The starting design was a 122-residue nanobody set against an alpha-glucosidase N-terminal domain-containing protein. All structures and binding outcomes described here were computed, not measured.

Target sequence: MSLPLRITFENKDYTYSVLTRNIDKDTKEIKISLQGEELTLIQRSTKEWDCPEQTVGDNHGLIKAIGKNIALRYRL

Starting nanobody: QVQLVESGGGVVQAGGSLRLSCAASGSVSRIDDAAWYRQAPGNVRRLVAAILGDGKTTNYEDSVRGRFTISRDNAENTVSLQMNSLKPEDTAIYYCNVDVYLSRTGGSEDSWGQGTQVTVSS

Folding the sequences together gives this model.
């Protein structure tokens, strides 16, 4: 069971879970659960992660912010 | 050369407040993502709070949510952590971590402060 994490984005609170285990600096793909949907974040640069399945759409900004928070939390 | 100067730590009674400040100086044009981490004796350094450069995103460790507030002052290149309702378990060395944009090169650099001790007594 993955630990739920919180993020405040544009003054609204969201909860997500990190599904990938053993995240370290060599990790290039991170799976998350957000609002009941599994998404795969791909590292594009040292601190930039995006989700190829959702590069267009309403959640693009939120997903980028989640990627940055994961990098900060795991010190990537 | 960039320096992060942390201040505001010290000893305080449980239930008290402290405000930590972290100012970037030197060849800095602006700051981007910023965060506070803390490290208690015998433990790893862990994220406490983050405020992203997008102006839209904050995050807090669950144990400090509602008690701590991270903020930034972009004109002064400063990141602050207001810590209210302090508990003995908040005792740790607190470190700021800031992505800074360099004036001379236009590049960016991930920078850490030296650490400031916060001690909360019963």
């Amino acid at each position: 069971m993955s630990l739920p994490l919180r993020i405040t984005f544009e003054n609204k609170d969201y909860t997500y879970s990190v599904l990938t285990r053993n995240i370290d600096k060599d990790t290039k793909e991170i799976k998350i659960s957000l609002q009941g949907e599994e998404l795969t974040l791909i590292q594009r640069s040292t601190k930039e992660w995006d989700c190829p399945e959702q590069t267009v759409g309403d959640n693009h900004g939120l997903i980028k912010a989640i990627g940055k928070n994961i990098a900060l939390r795991y010190r990537l | 050369q960039v320096q992060l100067v942390e201040s505001g730590g010290g000893v305080v009674q449980a239930g008290g407040s402290l405000r930590l400040s972290c100012a970037a100086s030197g060849s800095v044009s602006r700051i981007d993502d910023a965060a506070w981490y803390r490290q208690a004796p015998g433990n790893v350094r862990r994220l406490v709070a983050a405020i992203l450069g997008d102006g839209k995103t904050t995050n807090y460790e669950d144990s400090v949510r509602g008690r701590f507030t991270i903020s930034r002052d972009n004109a002064e290149n400063t990141v602050s952590l207001q810590m209210n309702s302090l508990k003995p378990e908040d005792t740790a060395i607190y470190y700021c971590n800031v992505d800074v944009y360099l004036s001379r090169t236009g590049g960016s650099e991930d920078s850490w402060g030296q650490g400031t001790q916060v001690t909360v007594s019963s």

Residues are numbered sequentially along each chain, not by an antibody scheme. The nanobody's CDR2 ran beside a target strand, with backbone hydrogen bonds from Thr58 to target Thr8 and from Lys56 to Glu10 in the following loop. The binder's Leu52, Asn59 and framework Leu47 lay against the helical surface spanning target Ala65 to Arg73, while its Tyr37 hydrogen-bonded to the backbone of target Leu72. Salt bridges joined binder Asp33 to target Lys68, binder Asp62 to target Arg6, and binder Asp99 and Asp110 to target Lys47. This design was the first baseline, and all mutations were made in the nanobody.

The mutant carrying Asp32Asn, Leu52Met and Asn97Thr was much less likely to bind, by the model. Leu52 had rested on target Ala65 and Lys68, whereas Asp32 in CDR1 and Asn97 in CDR3 had only grazed the target. No reliable complex emerged, leaving no new contacts to explain the loss.

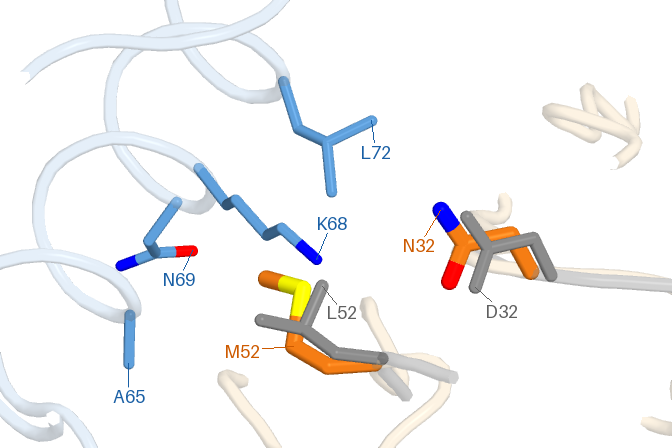
Leu52Met and Asp32Asn near target Ala65, Lys68, Asn69 and Leu72, with old side chains gray, new ones orange and target residues blue. Only one of the repeated predictions is pictured each time, with dashes for its possible hydrogen bonds; the text goes by what most predictions agree on, which may be fewer bonds.

Leu52Thr, Thr57Ile and Thr58Phe together were predicted to be strongly deleterious. The model could not place this mutant with confidence. All three sites lay in CDR2, where Thr57 had touched target Ile7 and Ala65, so both the helix contact and the strand pairing may have been disturbed.

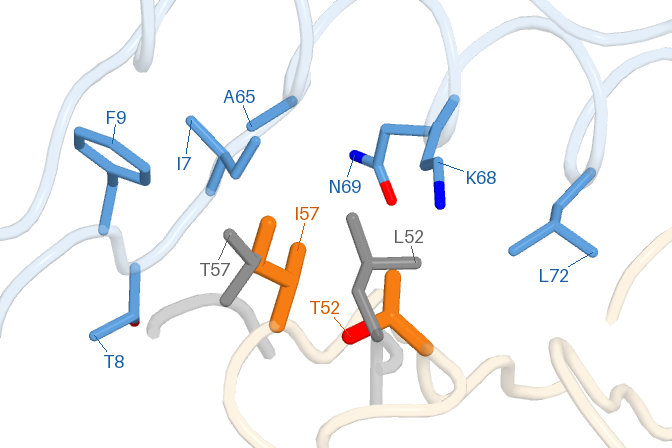
Thr57Ile and Leu52Thr beside target Ile7 to Phe9 and the Ala65 to Leu72 stretch.

Thr57Trp with Asp99Tyr also underperformed badly in silico, with no dependable pose. Tryptophan may have been too bulky for the space by target Ile7 and Ala65, and tyrosine could not supply the charge that Asp99 had paired with target Lys47. Either could have mattered.

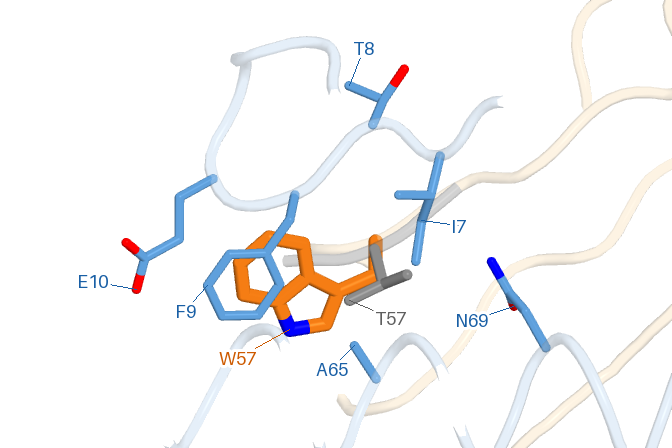
Thr57Trp laid onto the earlier design's pose, near target Ile7, Phe9 and Ala65.

The combination of Asp33Leu, Thr58Tyr and Asn59Ser was expected to enhance affinity. Position 33 in CDR1 traded its salt bridge for nonpolar contact with target Leu72. Tyr58 kept the backbone bond to target Thr8 and added side-chain contact with it, while Ser59 hydrogen-bonded to target Asn69, which Asn59 had merely touched. Binder Lys56 lost its salt bridge to target Glu10 but gained a backbone bond to Asn11. The closer fit apparently outweighed the lost charge pairs, though no single mutation could be credited. This mutant became the baseline.

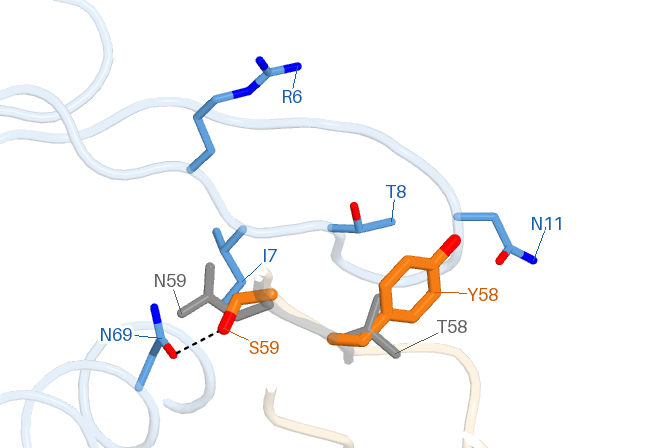
Asn59Ser and Thr58Tyr with target Arg6, Ile7, Thr8, Asn11 and Asn69.

Adding Thr57Ser and Gly107Lys gave a mutant superior by the score. Ser57 stayed against target Phe9 and gained a hydrogen bond to the backbone of Glu10. Binder Leu52 shifted from target Ala65 toward Ile7 and Asn69, and binder Leu33 left target Leu72. Lys107 in CDR3 made no lasting contact, so the serine offered the more visible, though unproven, explanation. Both mutations were carried forward.

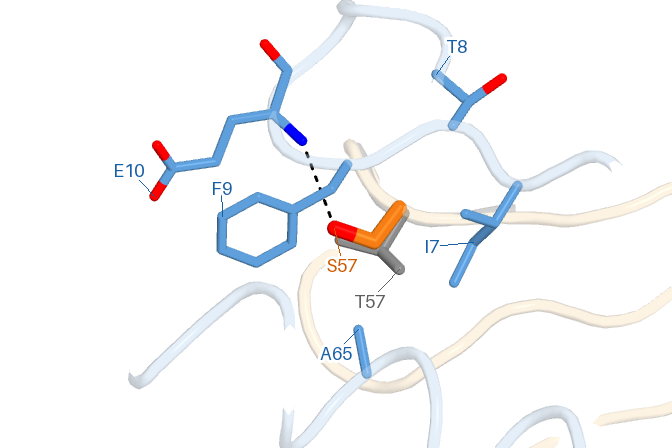
Thr57Ser beside target Ile7, Phe9, Glu10 and Ala65.

Lys56Asn with Tyr58Ile was expected to reduce affinity sharply. Lys56 had lain along target Glu10 and Asn11, and Tyr58 along Thr8, each making backbone hydrogen bonds. With both replaced, the model found no convincing arrangement.

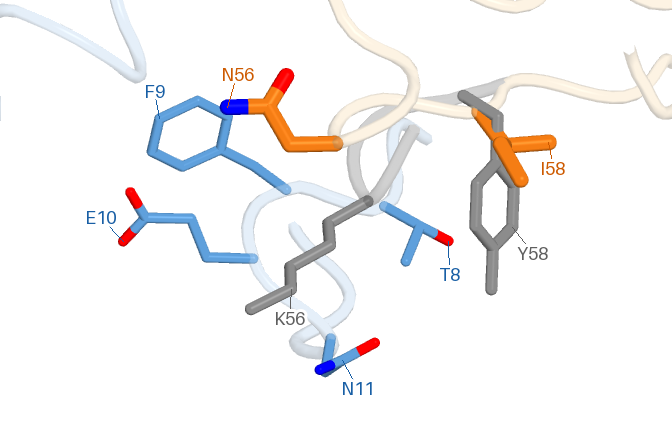
Lys56Asn and Tyr58Ile alongside target Thr8 to Asn11.

Pairing Lys56Asn with Tyr58Thr was likewise far inferior by the score, and again the pose was uncertain. Isoleucine and threonine both favor strands, but neither offers tyrosine's broad ring to target Thr8. Because the two mutants shared Asn56, they could not separate the effects of the two positions.

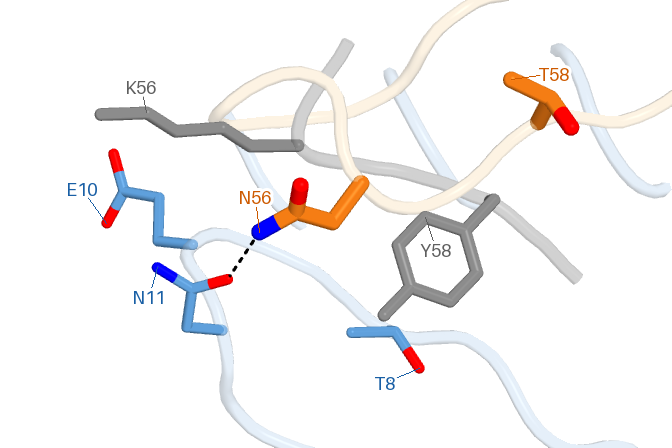
Lys56Asn and Tyr58Thr with target Thr8, Glu10 and Asn11.

Val28Ile in CDR1 and Leu102Asp in CDR3 were predicted to be neutral together. Neither position held a steady target contact before or after, which probably explained why even a new charge made little difference. The baseline was kept.

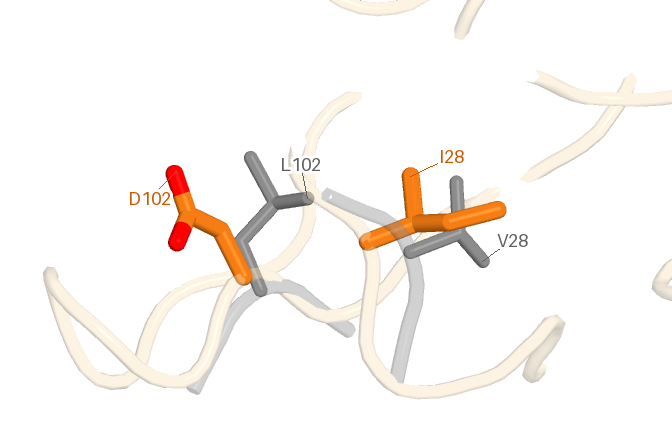
Val28Ile and Leu102Asp, with no target residue near enough to draw.

The mutant with Leu33Asp, Ser57Thr, Ser59Asn and Tyr101Glu underperformed by a wide margin in silico. Asp33 recovered the salt bridge to target Lys68 at the cost of leucine's contacts with Lys47 and Lys68. Thr57 lacked the bond to the target Glu10 backbone, and binder Leu52 withdrew from target Ile7 and Asn69. Asn59 still hydrogen-bonded to Asn69, and Glu101 stayed clear of the interface. The restored charge pair evidently could not offset the other changes.

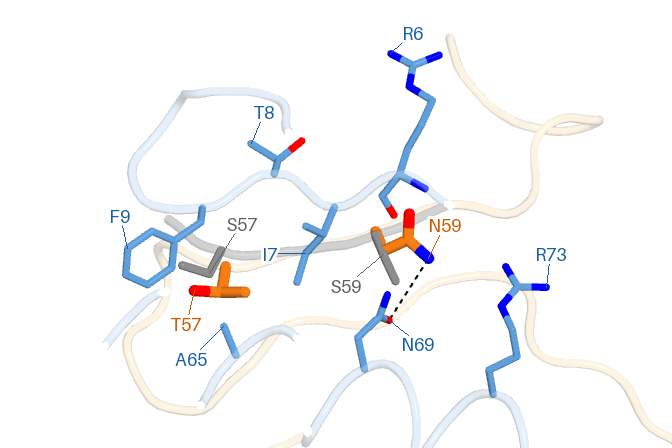
Ser57Thr and Ser59Asn among target Ile7, Phe9, Ala65 and Asn69.

Ser57Thr with Asn97Ser was less likely to bind, by the model. Thr57 kept target Phe9 but again missed the Glu10 backbone, and Ser97 gave up a faint contact with target Leu72. Elsewhere, binder Arg46 approached target Arg73, a potentially repulsive pairing, and binder Arg65 lost a salt bridge to target Asp13. Several small costs may have added up.

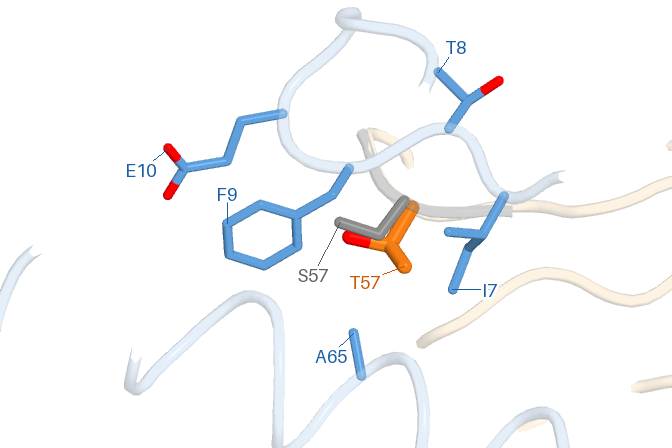
Ser57Thr near target Ile7, Phe9, Glu10 and Ala65.

Leu33Trp, Leu52Met, Lys56Asn and Ser57Thr together outperformed the baseline in silico. Trp33 spanned target Lys47, Lys68 and Leu72, where leucine had reached only the lysines. An indole ring suits such a patch, because lysine side chains are nonpolar for much of their length. Met52 settled on target Ala65 and Lys68, and Asn56 preserved the backbone bonds to Glu10 and Asn11.

This time Thr57 did bond to the target Glu10 backbone, so that interaction did not require serine. Met52, Asn56 and Thr57 had each appeared in poorer mutants, a reminder that a group's outcome does not judge each member. This mutant became the baseline.

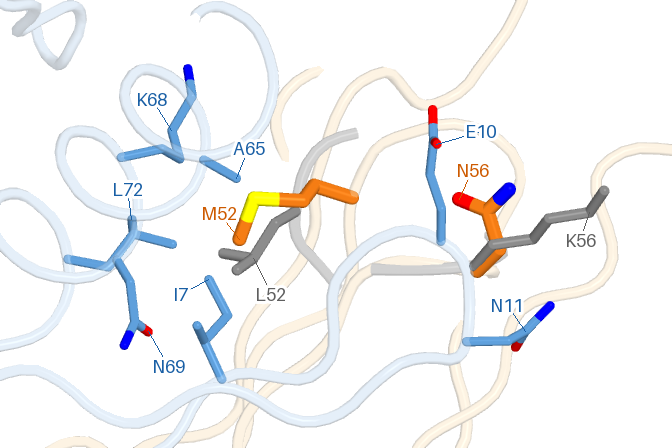
Lys56Asn and Leu52Met with target Glu10, Asn11, Ala65 and Lys68.

Met52Thr with Tyr58Phe was predicted to be deleterious. Thr52 made no steady contact, presumably being too short to reach target Ala65 and Lys68, and binder Asn56 lost its backbone bond to target Asn11. Phe58 retained both interactions with target Thr8. The contacts thus pointed toward position 52, although a role for tyrosine's hydroxyl remained possible.

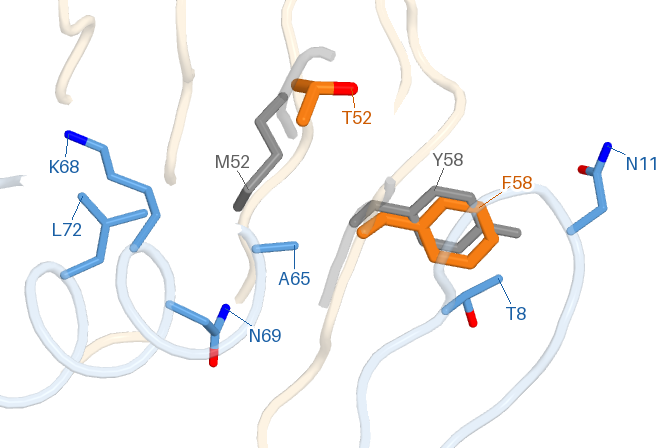
Tyr58Phe and Met52Thr with target Thr8, Asn11, Ala65 and Lys68.

Trp33Asp with Ser59Asn was expected to reduce affinity greatly. Aspartate replaced the ring's broad coverage with a salt bridge to target Lys68. Asn59 hydrogen-bonded to the backbone of target Arg6 instead of to Asn69, and framework Trp112 of the binder lost target Arg75. Again, a charge pair at position 33 seemed a poor substitute for nonpolar surface.

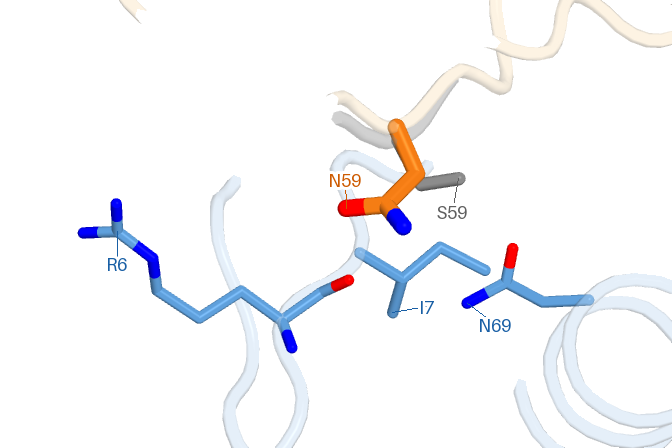
Ser59Asn with target Arg6, Ile7 and Asn69.

Thr57Ser, Tyr58Asp and Ser59Arg made a mutant far less likely to bind, by the model, and no trustworthy pose was found. Ser57 had been tolerated earlier, which cast suspicion on the other two. Aspartate removed the ring beside target Thr8, while arginine put a long, positive side chain where serine had fitted by target Ile7 and Asn69, not far from Arg6 and Arg73.

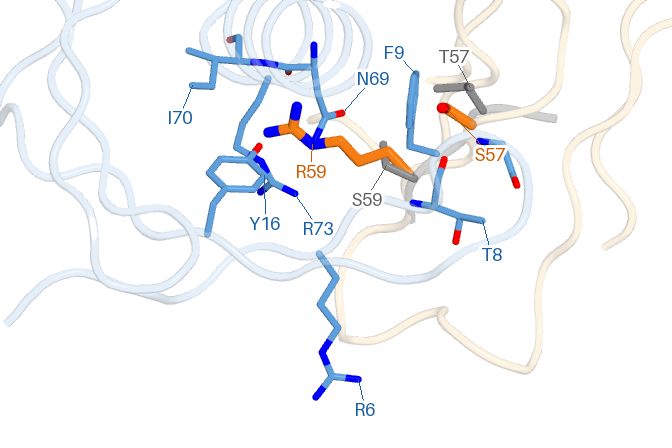
Ser59Arg and Thr57Ser laid onto the earlier design's pose, near target Arg6, Phe9, Asn69 and Arg73.

The set Trp33Asp, Asn56Lys, Tyr58Thr and Glu109Tyr was markedly inferior by the score. Asp33 and Lys56 formed salt bridges with target Lys68 and Glu10, respectively, but the tryptophan's wider coverage and the backbone bond to target Asn11 disappeared. Thr58 held target Thr8 through its backbone alone, and Tyr109 in CDR3 made no stable contact. The added salt bridges apparently did not compensate for losing two interface rings.

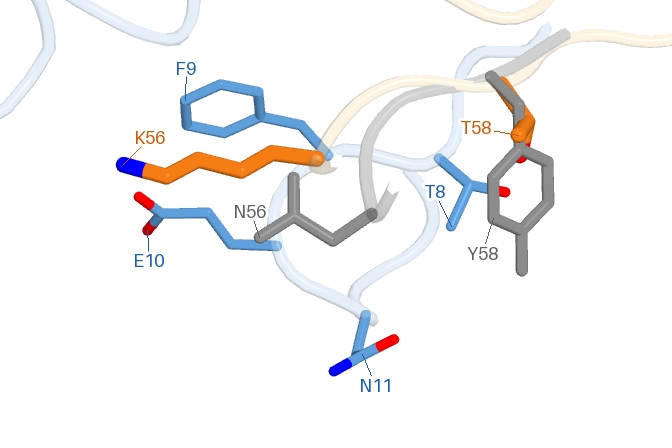
Asn56Lys and Tyr58Thr along target Thr8 to Asn11.

Trp33Leu, Tyr58Thr and Ser59Pro were predicted to be severely deleterious, and the complex could not be modelled reliably. Leucine had served at position 33 before, but here the ring at 58 was also gone. Proline could not reproduce serine's hydrogen bond to target Asn69 and may have distorted the backbone beside the strand pairing.

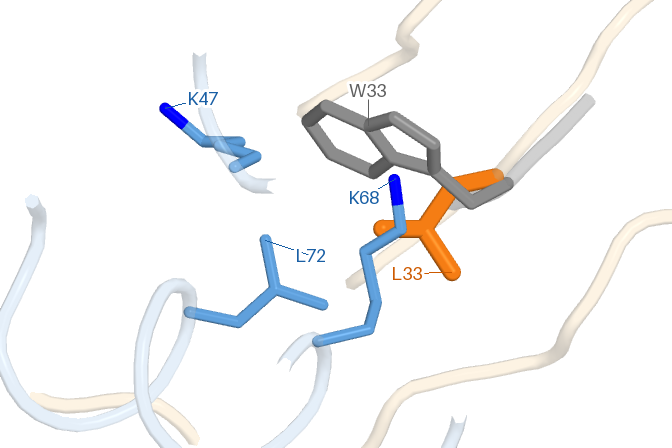
Trp33Leu laid onto the earlier design's pose, by target Lys47, Lys68 and Leu72.

The best design overall was therefore the baseline carrying Asp33Trp, Leu52Met, Lys56Asn, Thr58Tyr, Asn59Ser and Gly107Lys relative to the start, with position 57 back at threonine. It far outperformed the starting nanobody in silico, and its interface was predicted with confidence.

Final nanobody: QVQLVESGGGVVQAGGSLRLSCAASGSVSRIDWAAWYRQAPGNVRRLVAAIMGDGNTYSYEDSVRGRFTISRDNAENTVSLQMNSLKPEDTAIYYCNVDVYLSRTGKSEDSWGQGTQVTVSS

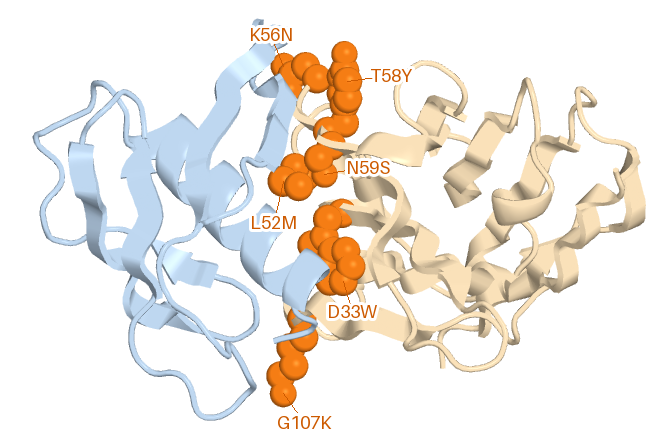
The final complex, with the target pale blue, the binder pale orange and side chains differing from the start as orange spheres.

For this target, the predictions favored a binder that paired its CDR2 backbone with target Thr8, Glu10 and Asn11 while covering the neighboring helical surface. Along the strand and loop, they favored asparagine or lysine at binder position 56, a small serine or threonine at 57, tyrosine at 58, and serine at 59 to hydrogen-bond with target Asn69. Over the helical surface, they favored a large hydrophobic residue at 33, with tryptophan spanning target Lys47, Lys68 and Leu72, and methionine or leucine at 52. Framework Tyr37 and Leu47, never varied, completed the binder's contact with target Leu72, Arg73 and Arg75.

These preferences were inferred from grouped mutations. On that evidence, the choices to avoid were threonine at 52, bulky residues at 57, loss of the ring at 58, arginine or proline at 59, and aspartate at 33, however inviting its salt bridge to target Lys68 looked.